# A nanobody against steroid delta-isomerase from Rhodohalobacter

Target, steroid delta-isomerase: MDYPVQQQFEAFNNRDIDAFMESYAPKITVENGSGEEMMSGSEEIRTFYSSVFKNSPNLHCEIVNRTSVGDWVFDEEKIQGLNAEGFPEEAHAVVAYLVDDGQITFVRMYT

Starting nanobody: EVQLQESGGGLVQAGGSLRLSCAASGSTDGISLMGWYRQAPGKQREVVAVINGNDLKRYVDSVKGRFTISRDNAKNTVYLQMNSLKPEDTAVYYCNVLIPRGGMRKEWGKGTLVTVSS

Co-folded model of the target and the binder:
Amino acid sequence: MDYPVQQQFEAFNNRDIDAFMESYAPKITVENGSGEEMMSGSEEIRTFYSSVFKNSPNLHCEIVNRTSVGDWVFDEEKIQGLNAEGFPEEAHAVVAYLVDDGQITFVRMYT
Amino acid sequence: EVQLQESGGGLVQAGGSLRLSCAASGSTDGISLMGWYRQAPGKQREVVAVINGNDLKRYVDSVKGRFTISRDNAKNTVYLQMNSLKPEDTAVYYCNVLIPRGGMRKEWGKGTLVTVSS
């Protein structure tokens, strides 16, 4: 159930864009906590996170808590060492992932 | 607070070329991801090309080798050079940017029509 979420978490900490993208469906939608679109489609995900991984040598995400209900996984995450233009170096969020057919199809980030 | 203005659309014969431009104005600090999407009549909006702050570029397969995305960071402008145009490329083309400020959201332009006649 949550294995694509665990896989992308591990890939994130290894800054491995190819492994990271294996967890995401081509039609992925990412929203902020207000329900506004942050990114859509795997092309945007790959393009954005390729930059993050390349520019963030100290990137690290900690899962503080994980809860799974049905096809949903909710991770409380703390991120440090983020180097992306306009983003803070540290972040604390709850991230909701919807898993369908072994891939993440929807993400909402609560900060 | 960010405004996007597309230009460069129009009517062109198959095999021809167009260059689309999209200038971002307003509070443009922190624009890191820029892209072009298109929507043909009766179809869903689809990605055409995206570019990040490291000049990494991705294209949908149907335009690879024909379209080139680029950006001018000093002008906060993204371009789409479209060569070898086909009638299937007819669509309204929209630019977008990812804005980290204000809750991390995507902002869209109003679109520019590209019509490719056979």

The site centers on a target helix running from Glu43 to Asn55. Beside it lie a strand bearing Met38 and a loop that includes Glu85, Gly86 and Phe87. The nanobody meets this surface with its CDR loops and part of its framework. Numbering is sequential along each chain and follows no antibody scheme.

All structures and outcomes here are computed, and none is a laboratory measurement. Each variant is made from, and compared with, the best design so far, called the parent.

1. I51E replaces a CDR2 isoleucine that only grazes target Thr47. With this substitution, the binder is predicted to bind about as well as before. Glu51 is just as peripheral, which probably explains why the position tolerates a charge. The starting design remains the parent.

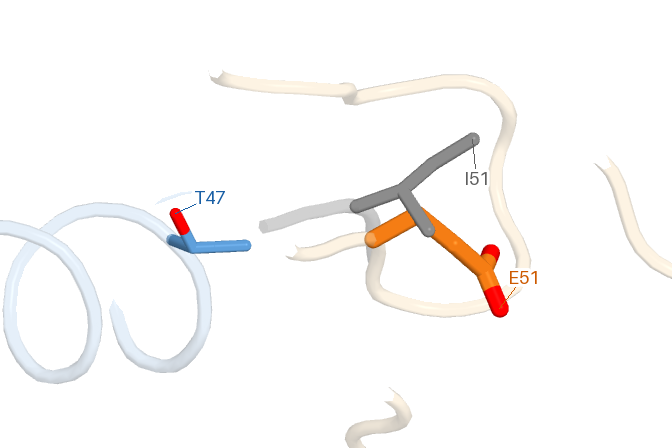
I51E beside target Thr47, with the old side chain gray, the new one orange and target residues blue. The close-ups each come from a single predicted structure, whose polar contacts are dashed; only those that persist from model to model count as bonds in the text.

2. G30D+P100Y changes a CDR1 glycine that brushes target Glu85 and Gly86, and a CDR3 proline resting on target Gly86 and Phe87. Versus the parent, the variant is predicted to bind far better. Asp30 packs on target Gly86, while Tyr100 lies against target Phe87 and Pro88. An aromatic ring plausibly suits those two nonpolar rings, though either substitution could contribute. Both are carried forward.

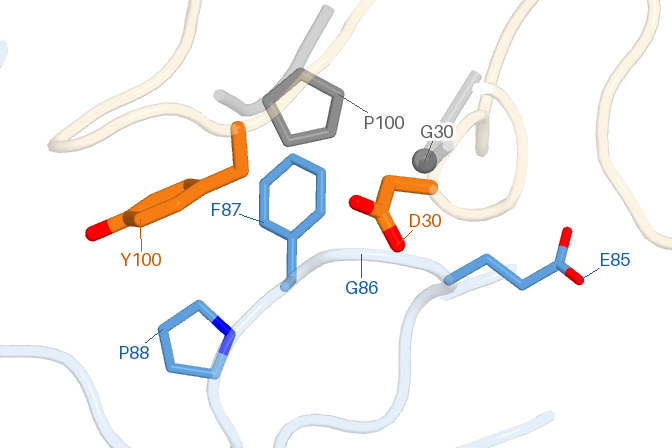
P100Y and G30D with target Glu85, Gly86, Phe87 and Pro88.

3. N52L+R105Y+K106Y alters Asn52 in CDR2, which hydrogen-bonds to the backbone of target Thr47, and two CDR3 residues. Arg105 skims target Glu36, while Lys106 packs on target Met38 and forms a salt bridge with target Glu44. The variant's affinity is estimated to be far lower than the parent's. The nanobody docks differently, with Leu52 on target Tyr110, Tyr106 bonded to target Asn65 and Tyr105 without a steady partner. Losing two polar anchors may undo the original pose, and the parent stays.

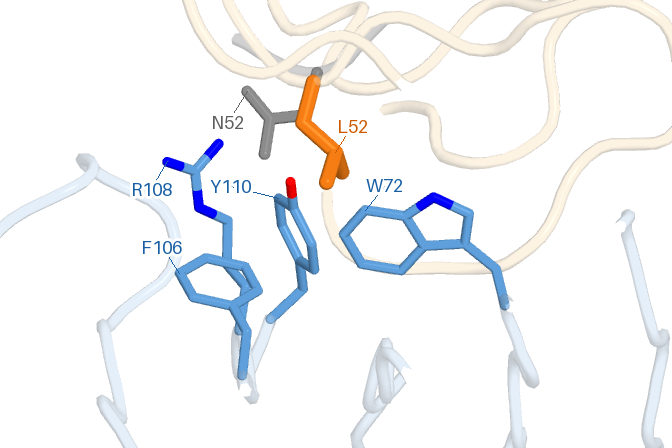
N52L near target Trp72, Phe106, Arg108 and Tyr110, with the parent superimposed on the variant's pose.

4. V50W+L56S+K106W replaces Val50, packed against target Glu44 and Thr47, along with Leu56, at the fringe of target Thr47 and Ser50, and the salt-bridging Lys106. As for this variant, modelled binding ends up far worse. No reliable pose emerges. Tryptophan may crowd the helix at position 50 and cannot supply a charge at 106, but these explanations remain conjecture. The parent is kept.

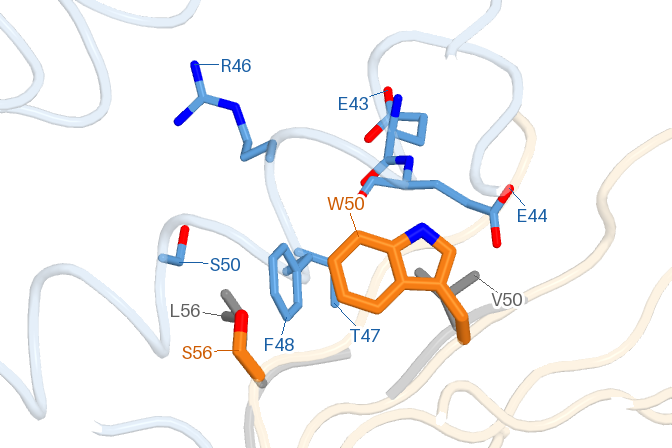
V50W and L56S, laid onto the parent's pose, with target Glu43, Glu44, Arg46, Thr47, Phe48 and Ser50.

5. D29Y+S32V+R105N changes three lightly engaged residues: Asp29 near target Glu85, Ser32 near target Phe48, Glu85 and Phe87, and Arg105 near target Glu36. Against the parent, it is expected to bind far worse. The complex has no dependable geometry, and the faint contacts of the old residues do not explain so large a loss. None of the changes is retained.

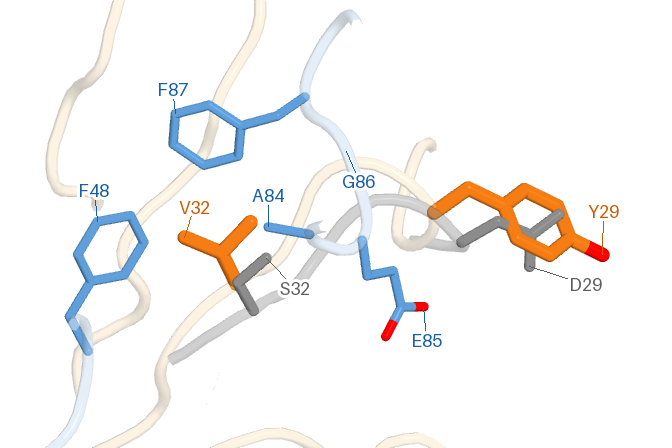
S32V and D29Y with target Phe48 and the Ala84 to Phe87 loop.

6. D30N+N54D+M104L alters Asp30 on target Gly86, Asn54, which hydrogen-bonds to target Asn55, and Met104, which lies among target Met38, Phe48 and Phe87. Affinity is estimated to be higher than the parent's. Asp54 bonds to target Ser51 and Asn55 and packs against target Lys54. Leu104 keeps target Met38 and Phe87, plus a backbone bond to target Asn32, while Asn30 only brushes the loop. Moving a negative charge away from target Glu85 and placing one near target Lys54 may help, though no substitution is isolated. This becomes the parent.

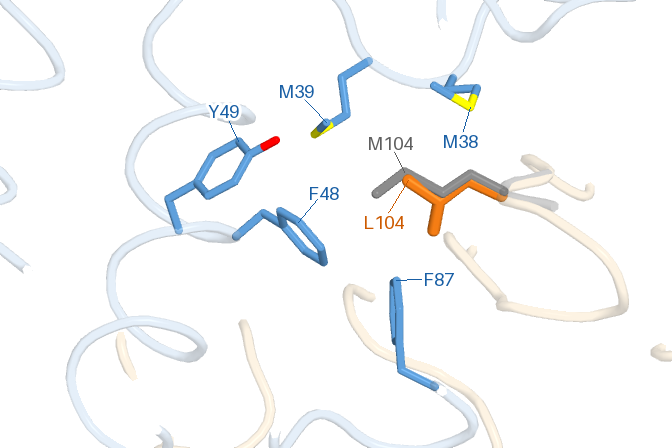
M104L with target Met38, Met39, Phe48, Tyr49 and Phe87.

7. D54P+L56F+Y59L replaces the hydrogen-bonding Asp54 and two marginal CDR2 residues, Leu56 near target Thr47 and Ser50, and Tyr59 near target Glu43. With these substitutions, predicted binding ends up far worse. Phe56 spreads over target Ser50, Ser51 and Lys54, but Pro54 and Leu59 have no steady contact, and binder Asn52 loses its bond to target Thr47. Proline may distort the CDR2 turn at a cost that added packing cannot repay. The parent stands.

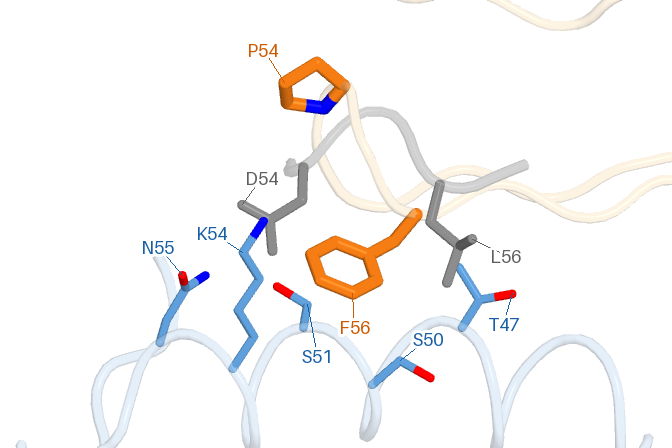
L56F and D54P with target Thr47, Ser50, Ser51, Lys54 and Asn55.

8. N30G+Y100L changes Asn30, in light contact with target Glu85 and Gly86, and Tyr100, which covers target Gly86, Phe87 and Pro88. Versus the parent, the variant is computed to bind far worse. Leu100 no longer reaches target Pro88, and Gly30 only grazes target Glu85. Together with variant 2, this suggests that the target loop rewards fuller coverage, although the two positions again change together. The parent is unchanged.

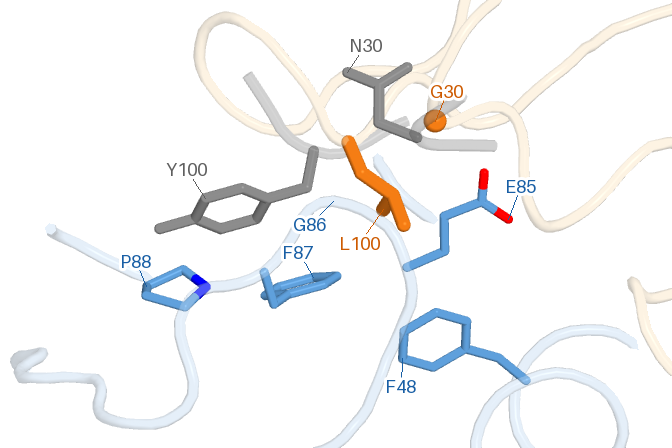
Y100L and N30G with target Phe48 and the Glu85 to Pro88 loop.

9. L56D replaces the leucine that skims target Thr47 and Ser50. The variant's affinity is estimated to exceed the parent's. Asp56 touches those residues just as lightly, while binder Arg58 trades a salt bridge with target Glu43 for a hydrogen bond to target Thr47. The gain belongs to this one substitution, although its direct contacts do not explain it. A carboxylate may suit this polar edge, near target Lys54, better than a hydrocarbon. Asp56 is carried forward.

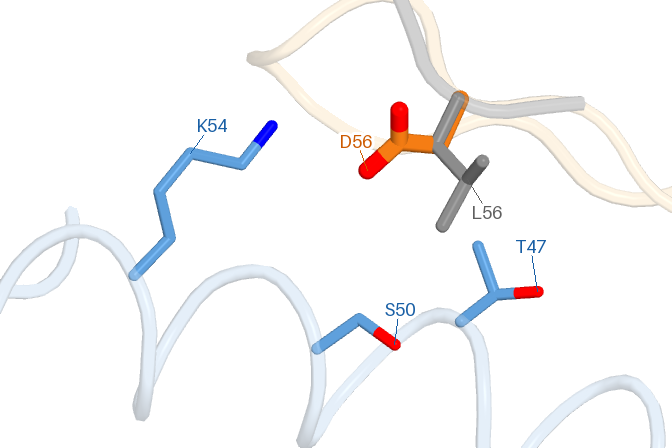
L56D with target Thr47, Ser50 and Lys54.

10. D54L+G103S alters Asp54, bonded to target Ser51 and Asn55, and Gly103 in CDR3, which brushes target Thr111. As for this pair, the binder is expected to bind about as well as before. Leu54 packs on target Ser51 and Lys54, and Ser103 barely reaches target Asn32 and Thr111. Packing apparently can stand in for the hydrogen bonds at position 54, unless Ser103 masks a loss. The parent stays.

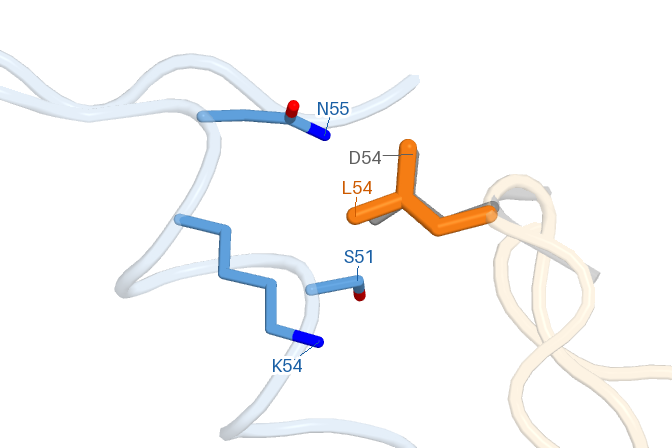
D54L with target Ser51, Lys54 and Asn55.

11. S32H+D54N+R58N changes Ser32, now packed on target Phe48, the hydrogen-bonding Asp54, and Arg58, which contacts target Glu43 and Thr47 but lies close to the like charge of target Arg46. Relative to the parent, the variant is predicted to bind about equally well. His32 packs on target Phe48, Ala84, Glu85 and Phe87 and bonds to the Glu85 backbone. Asn54 keeps both hydrogen bonds, and Asn58 still bonds to target Thr47 without the repulsion. Weakened backbone contacts at binder Leu104 and Lys106 may offset these gains. The parent is retained.

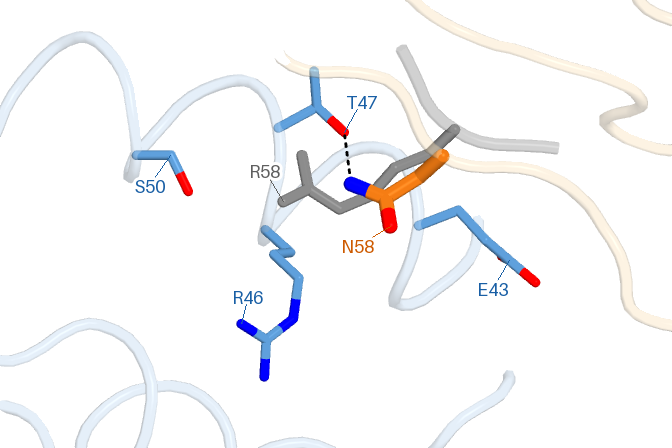
R58N with target Glu43, Arg46, Thr47 and Ser50.

12. S32H+R58N+G103T again replaces Ser32 on target Phe48 and Arg58 beside target Arg46, this time with Gly103 near target Thr111. Its affinity is estimated to be higher than the parent's. His32 and Asn58 behave as in variant 11, binder Asn30 gains a backbone bond to target Glu85, and Leu104 keeps its bond to target Asn32. Thr103 makes only faint contact. The advantage over variant 11 implicates retaining Asp54, adding Thr103, or both. All three substitutions are carried forward.

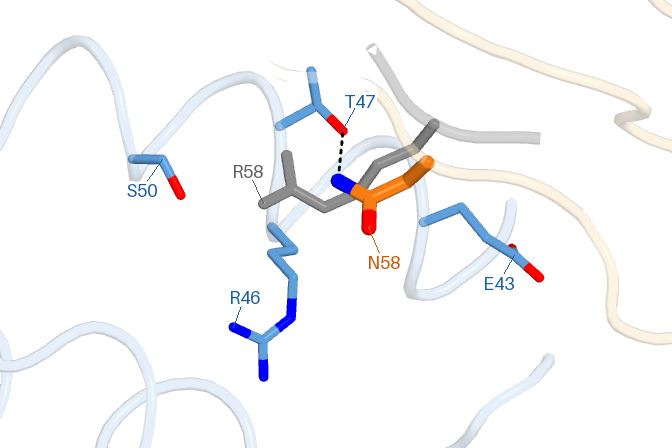
R58N alongside target Glu43, Arg46, Thr47 and Ser50.

13. H32F+L98F+L104F replaces His32, between target Phe48 and the Glu85 loop, Leu98 on target Met38 and Met39, and Leu104 on target Met38, Phe48 and Phe87. With these changes, modelled binding ends up far worse. All three rings touch target Phe48, but Phe32 loses the bond to target Glu85, as does binder Asn30, and position 104 loses its bond to target Asn32. The nonpolar patch may be too small for so much bulk. The parent is kept.

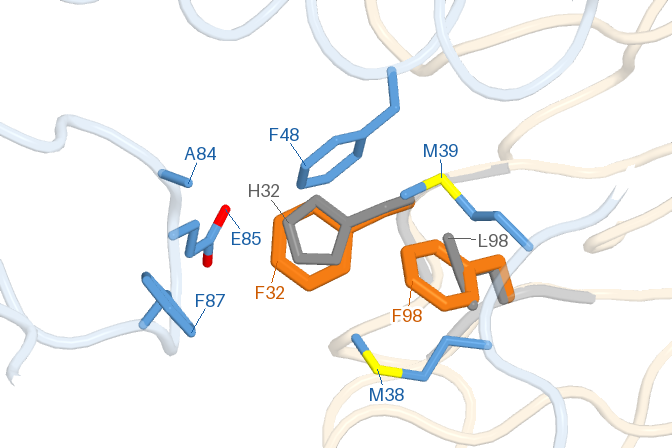
H32F and L98F with target Met38, Met39, Phe48, Ala84, Glu85 and Phe87.

14. V50R+N58Q+Y59R alters Val50, packed on target Glu43, Glu44 and Thr47, Asn58, bonded to target Thr47, and Tyr59, which grazes target Glu43. Versus the parent, it is predicted to bind far worse. Arg50 forms a salt bridge with target Glu44 but gives up its other packing. Gln58 keeps the hydrogen bond, Arg59 finds no steady partner, and binder Asn30 disengages from target Glu85. Fitting a long arginine against the helix may displace the nanobody. The parent stands.

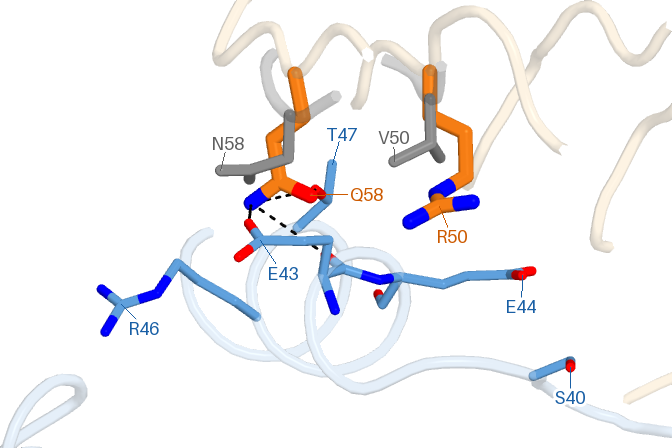
N58Q and V50R with target Ser40, Glu43, Glu44, Arg46 and Thr47.

15. L33I+V50R+Y59R combines the same changes to Val50 and Tyr59 with one at Leu33, which rests on target Glu44, Thr47 and Phe48. Affinity is estimated to be lower than the parent's. Ile33 loses target Glu44, while Arg50 pairs with that glutamate and bonds to the backbone of target Ser40. The recurring loss casts suspicion on the two arginines, despite the target's acidic surface, without distinguishing between them. Nothing is carried forward.

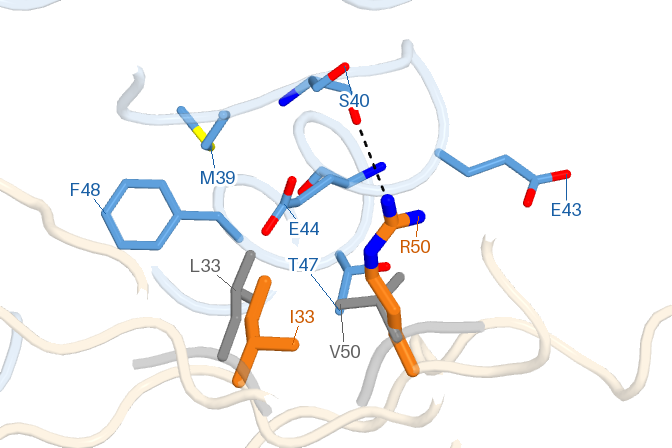
L33I and V50R with target Met39, Ser40, Glu43, Glu44, Thr47 and Phe48.

16. N30G+D54N+N58R restores the starting residues in place of Asn30 on target Glu85, Asp54 on target Ser51 and Asn55, and Asn58 on target Glu43 and Thr47. As for this reversion, the binder is computed to bind worse. Gly30 keeps the backbone bond but loses its packing, Asn54 bonds only to target Ser51, and Arg58 again approaches target Arg46 while losing the bond to Thr47. Several modest losses probably add up. The parent stays.

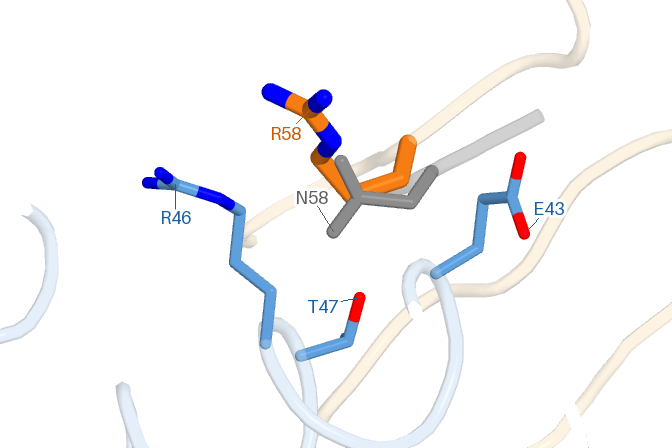
N58R with target Glu43, Arg46 and Thr47.

17. R105K replaces an arginine that skims target Asn32, Glu36 and Glu37. Against the parent, the variant is expected to bind about equally well. Lys105 keeps the charge and stays in faint contact with target Asn32 and Glu36, so the guanidinium group seems to offer nothing special. The parent is unchanged.

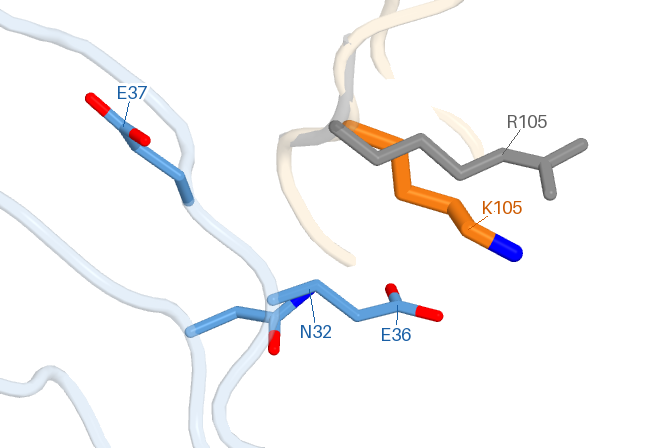
R105K with target Asn32, Glu36 and Glu37.

18. V50Q replaces the valine packed on target Glu43, Glu44 and Thr47. Its affinity is estimated to be close to the parent's. Gln50 hydrogen-bonds to target Glu44 but packs less widely, and framework Tyr37 loses contacts with target Glu37, Ser40 and Glu44. Gains and losses appear to cancel, and the parent is retained.

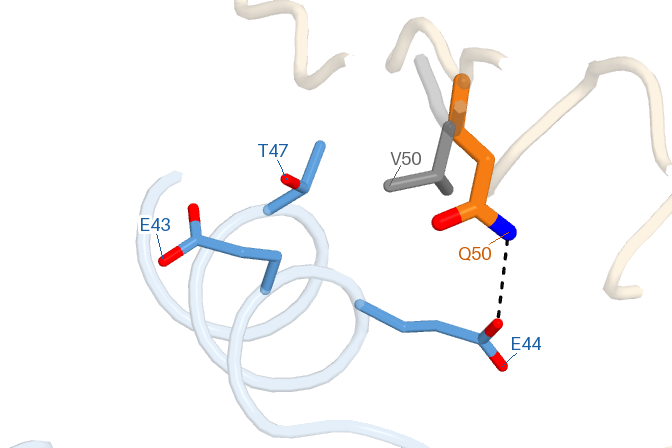
V50Q with target Glu43, Glu44 and Thr47.

The best design overall is variant 12, which carries G30N+S32H+N54D+L56D+R58N+P100Y+G103T+M104L. It is predicted to bind far better than the starting nanobody, through a confidently modelled interface.

Final nanobody: EVQLQESGGGLVQAGGSLRLSCAASGSTDNIHLMGWYRQAPGKQREVVAVINGDDDKNYVDSVKGRFTISRDNAKNTVYLQMNSLKPEDTAVYYCNVLIYRGTLRKEWGKGTLVTVSS

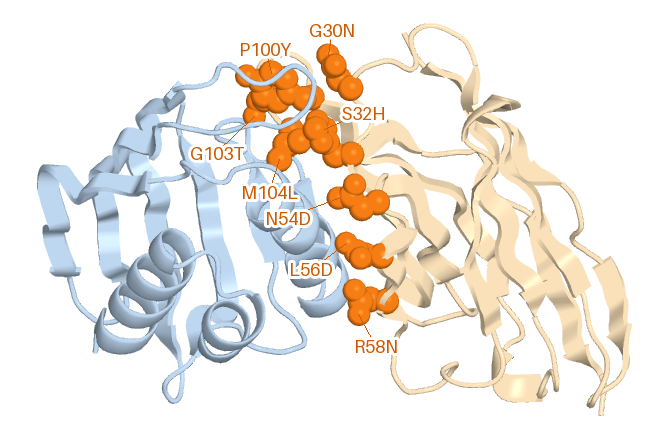
The whole final complex, with the target pale blue, the binder pale orange and side chains that differ from the start as orange spheres.

The predictions favor a binder that covers the target's Glu85 to Pro88 loop and the nonpolar patch of Met38, Phe48 and Phe87. Tyr100 supplies a broad ring for the loop, supported by Asn30, while His32 combines packing with a hydrogen bond. Leucines at binder positions 33, 98 and 104 fill the patch without excess bulk. Most of these preferences are inferred from combined substitutions.

Along the target helix, the predictions favor compact, mostly polar side chains. Asn52 and Asn58 bond to target Thr47, Asp54 bonds to target Ser51 and Asn55, and Asp56, the only gain traced to a single substitution, forms a salt bridge with target Lys54 in the final model. Binder position 50 accepts valine or glutamine, and Tyr37 and Lys106 hold target Glu44. Binder positions 51 and 105 tolerate the single changes tried.

The predictions disfavor variants with tryptophan or arginine at binder position 50, proline at 54, an aromatic residue in place of Lys106, or several phenylalanines crowded around target Phe48. A positive charge beside target Arg46 also seems best avoided, and an added salt bridge is no assurance of better predicted binding.